Substitutions in an antibody Fv modelled against a winged helix protein

The target was a bacterial winged helix-turn-helix domain-containing protein.

Target sequence: MIVRPVTLTLEHPTATRERLLELAEQVRGARVGIKIAALLLLLDGQRAAQIRETLGLTRMSLGRWIHGVNAEGIEHLLPKARPGRPTALSLRVRRQVAAHLQRSPRDFGLNRDDWDGPTLVAHLKRQFGISLKVRQAQNWMHRLGYRLERAGHPAEAGRTASDSAKSAASAT

Starting Fv, with heavy (HC) and light (LC) chains each numbered sequentially: VH: EVQLLESGGDLIQPGGSLRLSCAASGVTLSSYDMSWVRQAPGKGLEWVSIIYNKGDTYYADSVKGRFTISRDNSKNTLYLQMHSLRAEDTAVYYCARLGLGYAMDVWGKGTTVTVSS VL: DIVMTQSPSFLSASVGDRVTITCRASQGVLIFLAWYQQKPGKAPKLLIQAFSKLHSGVPSRFSGSGSGTEFTLTISSLQPEDFATYYCQQSLKTPWTFGQGTKVEIK

Backbone model:
């Protein structure tokens, strides 16, 4: 059996010359510009080794960019937006927030007796540097099992949501 | 030794047609992207056309619809078919092979086209 | 179209001088910038590819630098054989375009 080098190819539908040229017009940073140039050369059939030599790239860098683009499209090449825009809270953050939701917002310096969407938004931003919209925070409160009950049963206070909760509840 | 040799340049009247040839030796043309570049007397370089290895073609606006780039892999030859020639097409025409970053790393000696009104 | 503008258009220099030629693109060209030398009656000759990479056989006194929209060809110590016309050229986006040329003459 002959072991052959792995051939690196762009397979994502967005990885076209036209789309990469469009992306190049949005970009000011040399780092992203080099990534775009590498992929343009690859689309045109230039060999990965020649591309790496021309641009001064490591083998790992080019491979990672191709894998990211194949999985996520060419927007993978752009600098990420600010950290703290999660598609979900991390497991560690979820556990901490679930525990915090059992306590009064006042324990964390917030001017409220009960948690709600706006209050959780403020808490996430202040304690974790995470920015969510109110609706997202409300979804997480529901996923973490927090409910504000009306009339005579503020049972929401002091209760821990199940760790299996899947959505955020809103705060602020 | 990679060499490119152009031929087919001539004196011709406006509206006429010519076909330029670029014979390659020491290289298989079908492995490379190829281009035509022209230079009018006393003027700078002007890109004319490209044929990519995979067959896609592109043209300068000044020649679009009048010129056709092609190649014959069995003859290892690049062509530029020119129709509806104009005085402003008067130039030395070079064929070129493309290398790293689409730099033109091999040039022919050129062939002269003169379109005399 | 991407317009390539060279500066200066003419340059008078002596043997041994350091010569700098600037090329500005009307929009970013990434790394797709080449420099050519042309002597009278001859085909152009590639000097610099991928904005800064010296072509095989080109003397080390030639160098290229720059990024995005502004690029520079430098000759560190001008030699008698370097009196020629120099062109920059972008190959990012068709139609590919050349600068208007810089003629380097003996002083």
């Amino acid at each position: 059996m002959i072991v052959r080098p792995v051939t690196l190819t762009l397979e994502h539908p967005t990885a076209t010359r036209e789309r990469l040229l469009e992306l190049a017009e949005q970009v000011r940073g040399a780092r992203v510009g080099i990534k775009i140039a590498a992929l343009l050369l690859l689309l045109d059939g230039q060999r990965a080794a020649q591309i790496r030599e021309t641009l001064g790239l490591t083998r790992m860098s080019l491979g990672r960019w191709i894998h990211g683009v194949n999985a996520e499209g060419i927007e993978h090449l752009l600098p990420k937006a600010r950290p703290g825009r999660p598609t979900a809270l991390s497991l560690r953050v979820r556990r901490q927030v679930a525990a915090h939701l059992q306590r009064s917002p006042r324990d964390f310096g917030l001017n409220r007796d009960d948690w709600d969407g706006p209050t959780l938004v403020a808490h996430l931003k202040r304690q974790f540097g995470i920015s969510l919209k109110v609706r997202q925070a409300q979804n997480w409160m529901h996923r973490l099992g927090y409910r504000l009950e009306r009339a005579g049963h503020p049972a929401e206070a002091g209760r821990t949501a199940s760790d299996s909760a899947k959505s955020a509840a809103s705060a602020t | 030794e990679v060499q490119l040799l152009e031929s087919g340049g001539d004196l011709i009247q406006p509206g006429g047609s010519l076909r330029l040839s670029c014979a390659a030796s020491g290289v298989t043309l079908s492995s490379y992207d190829m281009s035509w570049v022209r230079q009018a007397p006393g003027k700078g370089l002007e890109w004319v056309s490209i044929i990519y290895n995979k067959g896609d073609t592109y043209y300068a606006d000044s020649v679009k619809g009048r010129f056709t780039i092609s190649r014959d892999n069995s003859k290892n030859t690049l062509y530029l078919q020119m129709h509806s020639l104009r005085a402003e097409d008067t130039a030395v025409y070079y064929c070129a092979r493309l290398g790293l970053g689409y730099a033109m790393d091999v040039w022919g000696k050129g062939t002269t086209v003169t379109v005399s009104s | 179209d991407i317009v390539m503008t060279q500066s200066p258009s003419f340059l008078s220099a002596s043997v041994g001088d350091r010569v700098t030629i600037t090329c500005r693109a009307s929009q970013g060209v990434l790394i797709f910038l080449a420099w050519y030398q042309q002597k009278p009656g001859k085909a152009p000759k590639l000097l610099i590819q991928a904005f800064s990479k010296l072509h095989s056989g080109v003397p080390s006194r030639f160098s290229g630098s720059g990024s995005g929209t502004e690029f520079t060809l430098t000759i560190s110590s001008l030699q008698p054989e370097d009196f020629a016309t120099y062109y920059c050229q972008q190959s990012l986006k068709t139609p590919w375009t050349f600068g208007q040329g810089t003629k380097v003459e003996i002083k």

All structures and outcomes described here were computed predictions, and none was measured in an experiment.

The first step was LC Leu92→Gln, in CDR-L3. The leucine lay against target Leu21 and made a backbone hydrogen bond to target Arg17. The variant ranked far worse than the starting design, which remained the incumbent. It could not be placed reliably on the target, perhaps because a polar amide was a poor partner for hydrophobic Leu21.

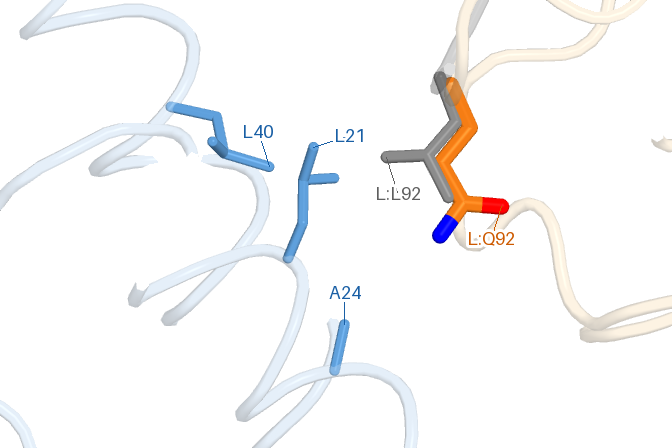
LC Leu92→Gln overlaid on the earlier pose, with the old side chain gray, the new one orange and target Leu21, Ala24 and Leu40 blue. Only one of the repeated predictions is pictured each time, with dashes for its possible hydrogen bonds; some don't hold up in repeat predictions, and the text doesn't count them.

HC Tyr102→Ser replaced a CDR-H3 tyrosine that rested against target Asp44 and hydrogen-bonded to it. This design ranked better and became the incumbent. The serine only grazed target Leu41, Asp44 and Gln46, while HC Tyr52 gained contact with Asp44. Removing the bulky ring may have let neighbouring residues settle more comfortably.

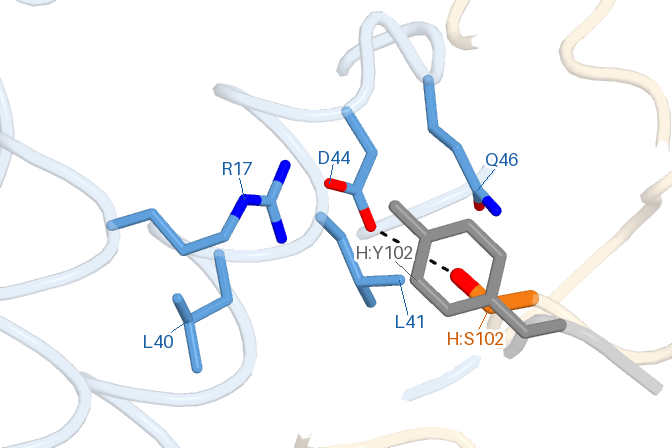
HC Tyr102→Ser with target Arg17, Leu40, Leu41, Asp44 and Gln46.

The next step combined HC Asp33→His, HC Leu100→Gln and LC Leu30→Glu. Asp33, in CDR-H1, sat near the like charge of target Asp44, and Leu100, in CDR-H3, brushed target Gln50 and Thr54. Leu30, in CDR-L1, covered target Ala24, Gly33, Ile36 and Ala37. The combination ranked far worse and gave no dependable pose. Placing a carboxylate on that nonpolar patch was a plausible cost, although its effect was not isolated.

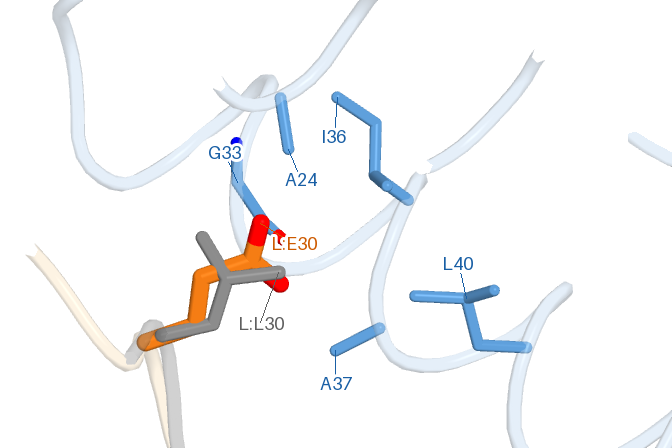
LC Leu30→Glu overlaid on the earlier pose, beside target Ala24, Gly33, Ile36 and Ala37.

HC Tyr52→Phe, LC Leu30→Phe and LC Phe32→Leu were then made together. Tyr52, in CDR-H2, leaned on target Asp44, Leu30 occupied the patch around target Gly33, and Phe32, also in CDR-L1, spanned target Ala37, Leu40 and Leu41. Against the incumbent, the result ranked far worse. Its placement was uncertain. Moving bulk along CDR-L1 might have spoiled the fit to the helix, but the lost tyrosine hydroxyl could equally have mattered.

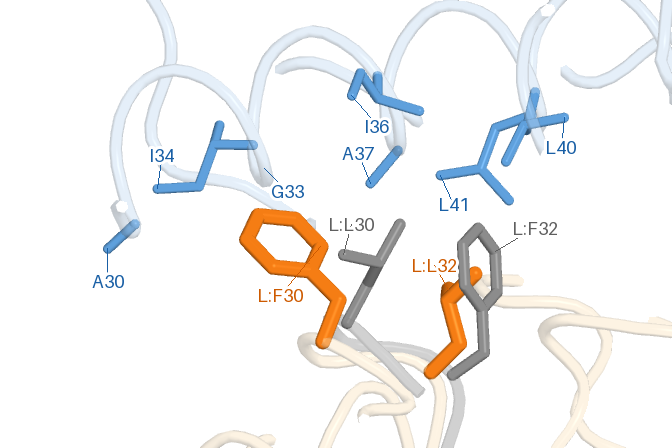
LC Leu30→Phe and Phe32→Leu overlaid on the earlier pose, near target Gly33, Ile36, Ala37, Leu40 and Leu41.

Another step joined HC Tyr52→Leu and LC Leu30→Phe with LC Ala50→Leu. The first two again altered contacts with target Asp44 and the Gly33 patch, while Ala50, in CDR-L2, lightly touched target Thr54. This variant also ranked far worse, and no credible complex emerged. Crowding by the larger LC side chains and loss of the tyrosine were both possible causes.

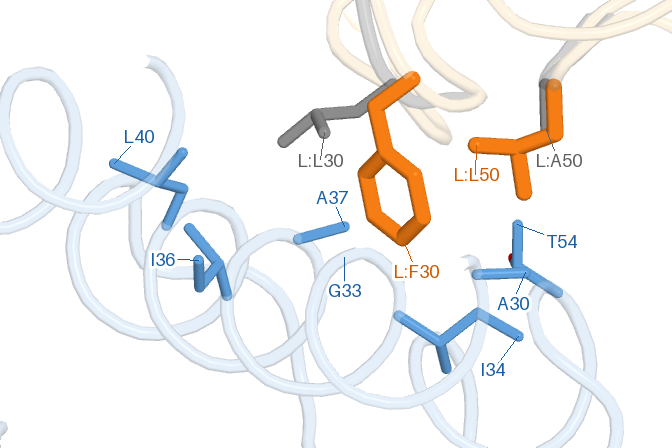
LC Leu30→Phe and Ala50→Leu overlaid on the earlier pose, near target Gly33, Ile36, Ala37 and Thr54.

HC Tyr52→Phe was next tested alone, removing only the hydroxyl from the ring beside target Asp44. It ranked far worse, with no reliable pose. The hydroxyl therefore seemed important, perhaps because it suited these polar surroundings, although no hydrogen bond had been assigned to it. Its loss could have sufficed to explain the two preceding results, leaving the effects of their LC substitutions unresolved.

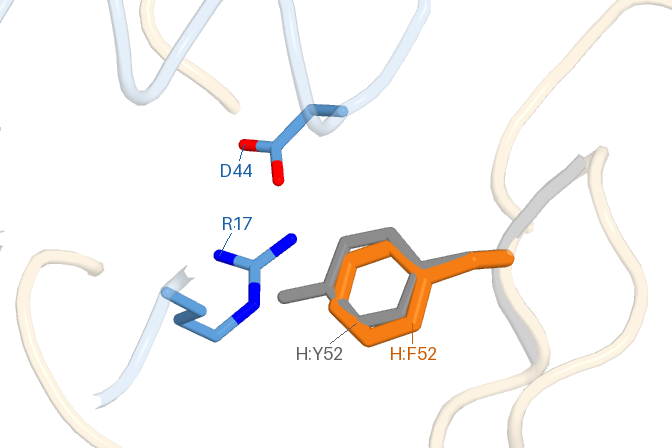
HC Tyr52→Phe overlaid on the earlier pose, with target Arg17 and Asp44.

HC Asp56→Ser removed a charge from a CDR-H2 position that had no stable contact with the target. The design ranked far worse and could not be positioned with confidence. Direct contacts did not explain this result.

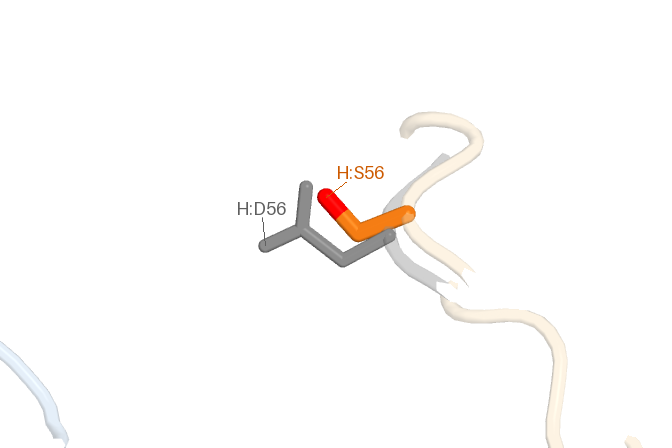
HC Asp56→Ser overlaid on the earlier pose, with no target residue close enough to draw.

In CDR-H3, HC Gly101→Asn added a side chain where the glycine had skimmed target Leu41 and Gln46. This substitution ranked far worse, leaving the binding geometry undefined. The loop may have needed the small size or backbone freedom of glycine.

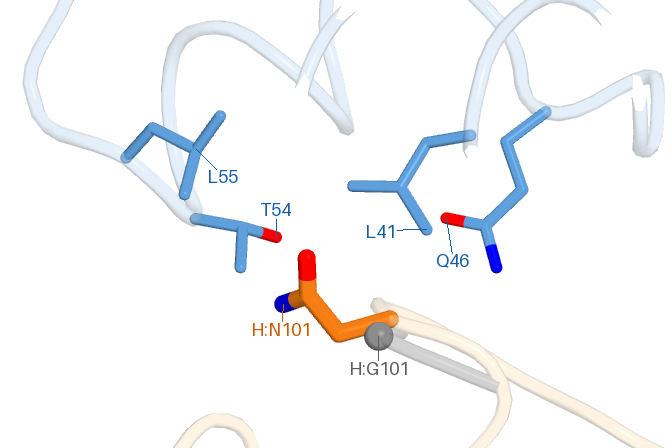
HC Gly101→Asn overlaid on the earlier pose, among target Leu41, Gln46, Thr54 and Leu55.

HC Tyr58→Trp enlarged a CDR-H2 residue in marginal contact with target Arg17. The tryptophan variant ranked far worse. Without a trustworthy pose the reason was uncertain, but a broader ring lacking the hydroxyl may have fitted this charged surface poorly.

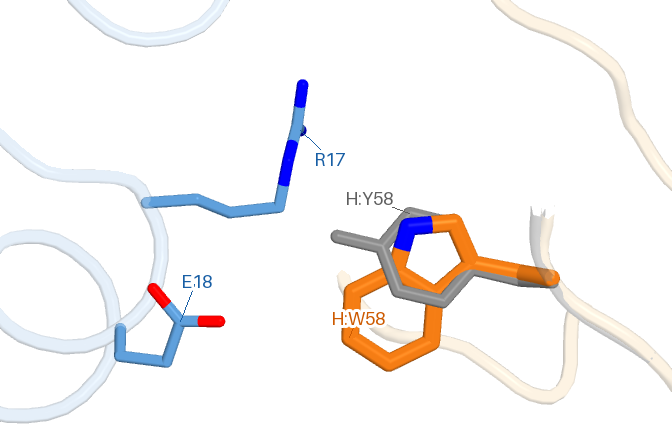
HC Tyr58→Trp overlaid on the earlier pose, beside target Arg17 and Glu18.

The following step brought together HC Asp33→Tyr, LC Gln27→Asn and LC Ile31→Met. Asp33 lay near target Asp44. In CDR-L1, Gln27 just reached target Glu25, and Ile31 sat against target Ala37 and Leu55. Together they ranked far worse, and the complex was poorly defined. The bulk of tyrosine or the flexibility of methionine could have disturbed packing, but no single substitution could be blamed.

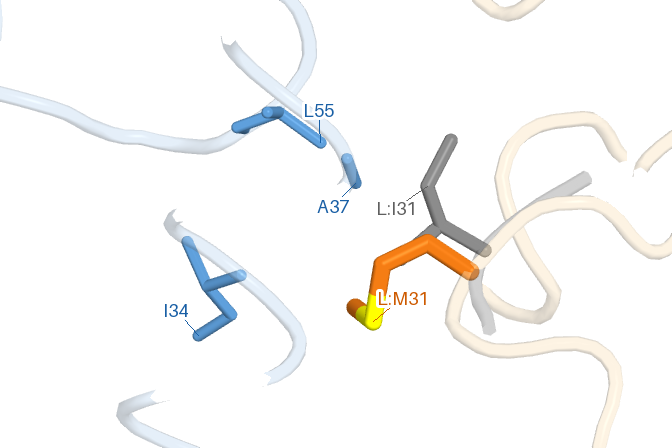
LC Ile31→Met with target Ile34, Ala37 and Leu55.

HC Thr57→Ile changed a CDR-H2 residue that made no persistent contact with the target. The variant ranked better and became the incumbent, carrying HC Ser102 with it. Isoleucine formed no lasting contact either, so any benefit was presumably indirect, perhaps through the shape of the loop.

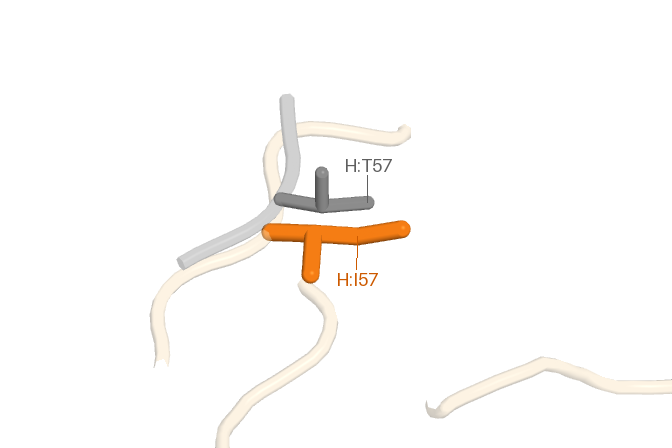
HC Thr57→Ile, with no target residue close enough to draw.

On this background came HC Asp33→Asn, HC Ala103→Ser and LC Leu30→Ile. Asp33 now grazed target Asp44, Ala103 in CDR-H3 had no consistent target contact, and Leu30 still covered target Ala24, Gly33, Ile36 and Ala37. The design ranked better, and all three substitutions were carried forward. Asn33 hydrogen-bonded to the backbone of target Asp44, Ser103 remained without a steady partner, and Ile30 kept close contact only with target Gly33.

Elsewhere, HC Ser102 gained a hydrogen bond to target Asp44, HC Leu100 settled against target Thr54, and HC Tyr52 moved from target Asp44 to Arg17. HC Lys54 lost a hydrogen bond to the backbone of target Leu43. Replacing a carboxylate near Asp44 with a neutral hydrogen-bond donor offered a likely explanation, although the credit belonged to the group.

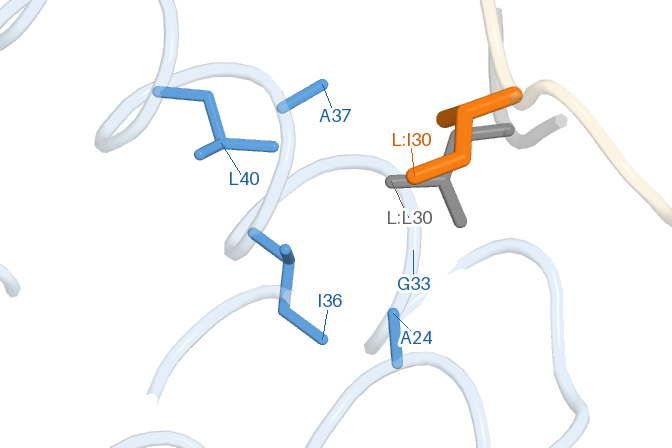
LC Leu30→Ile with target Ala24, Gly33, Ile36, Ala37 and Leu40.

HC Asn33→Glu, HC Gly101→Val and LC Phe32→Leu followed. Asn33 bonded to the backbone of target Asp44, Gly101 brushed target Leu41, Asp44 and Gln46, and Phe32 lay across target Ala37, Leu40 and Leu41. This set ranked far worse than the incumbent, and the pose shifted. Glu33 lacked the hydrogen bond, and Leu32 retained only target Ala37. Val101 met target Leu41, Thr54 and Leu55 and made a backbone hydrogen bond to Gln46, while LC Ile30 and Ile31 gained nonpolar contacts. However, HC Tyr52 left target Arg17, and HC Gly99 and Ser102 lost their hydrogen bonds to target Gln46 and Asp44, respectively. The added packing apparently could not offset these losses and the return of a negative charge near Asp44.

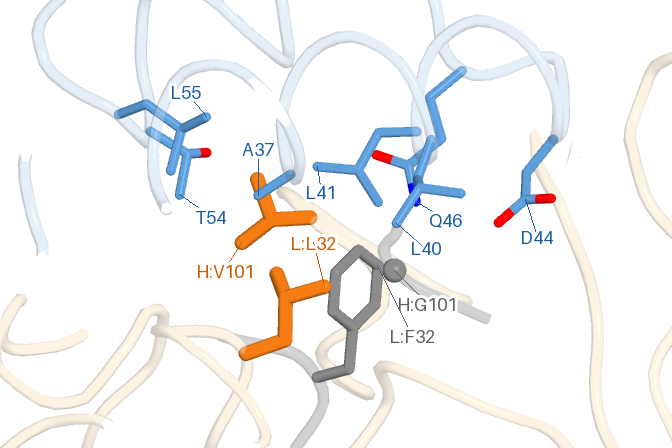
HC Gly101→Val and LC Phe32→Leu with target Ala37, Leu41, Gln46, Thr54 and Leu55.

LC Phe32→Met, made alone, exchanged the ring lying on target Ala37, Leu40 and Leu41 for a flexible chain. It ranked far worse. Methionine held only Leu41, while HC Leu100 lost its packing against target Thr54 and HC Tyr52 regained contact with target Asp44. Hydrophobicity alone thus seemed insufficient, and the broad, rigid ring probably covered the helix more effectively.

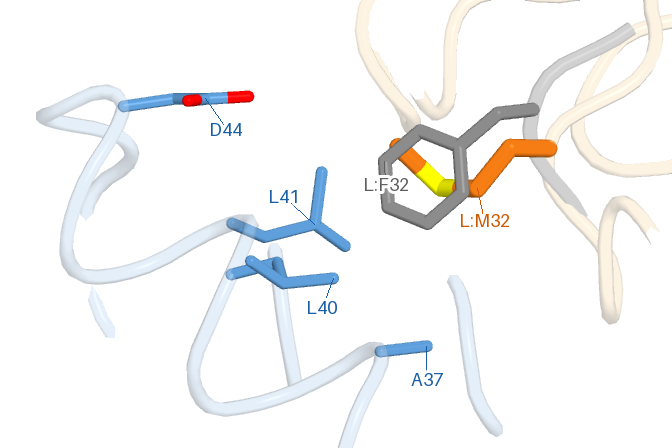
LC Phe32→Met with target Ala37, Leu40, Leu41 and Asp44.

The best design overall carried HC Asp33→Asn, Thr57→Ile, Tyr102→Ser and Ala103→Ser, together with LC Leu30→Ile. It ranked far better than the start, and its interface was predicted with moderate confidence.

Final sequence: VH: EVQLLESGGDLIQPGGSLRLSCAASGVTLSSYNMSWVRQAPGKGLEWVSIIYNKGDIYYADSVKGRFTISRDNSKNTLYLQMHSLRAEDTAVYYCARLGLGSSMDVWGKGTTVTVSS VL: DIVMTQSPSFLSASVGDRVTITCRASQGVIIFLAWYQQKPGKAPKLLIQAFSKLHSGVPSRFSGSGSGTEFTLTISSLQPEDFATYYCQQSLKTPWTFGQGTKVEIK

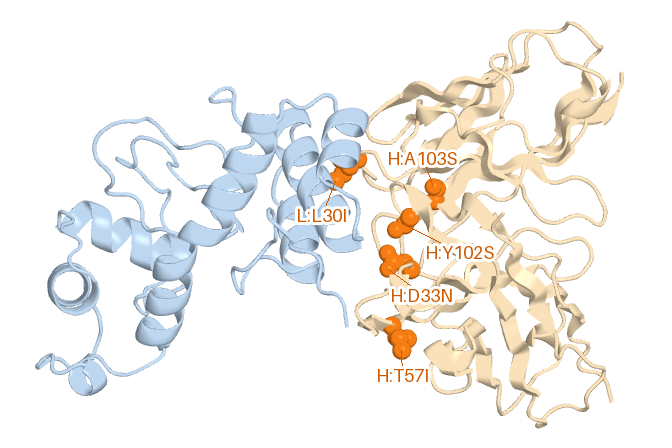
The whole final complex, with the target pale blue, the binder pale orange and side chains differing from the start as orange spheres.

The predictions favored a binder that covered the target's nonpolar helical surface with its light chain. They preferred an aromatic ring at LC 32, over target Ala37, Leu40 and Leu41, and a hydrophobic leucine at LC 92, against target Leu21. Branched aliphatic residues at LC 30 and 31 extended this patch, flanked by LC Lys53 against target Thr54 and a salt bridge from LC Lys93 to target Glu25.

Around target Asp44, they favored compact, neutral hydrogen-bonding residues, namely serine at HC 102 and, within a combination, asparagine at HC 33. HC Tyr52 lay against target Arg17, HC Tyr58 hydrogen-bonded to target Glu18, HC Gly99 made a backbone hydrogen bond to target Gln46, and HC Leu100 rested on target Gln50 and Thr54. Aspartate at HC 56 and isoleucine at HC 57 were preferred without steady contacts. Single substitutions argued against replacing either tyrosine, enlarging HC Gly101, removing the ring at LC 32 or making LC 92 polar. Negative charge near target Asp44 or on the Gly33 patch also appeared unfavorable, although that inference rested only on combined substitutions.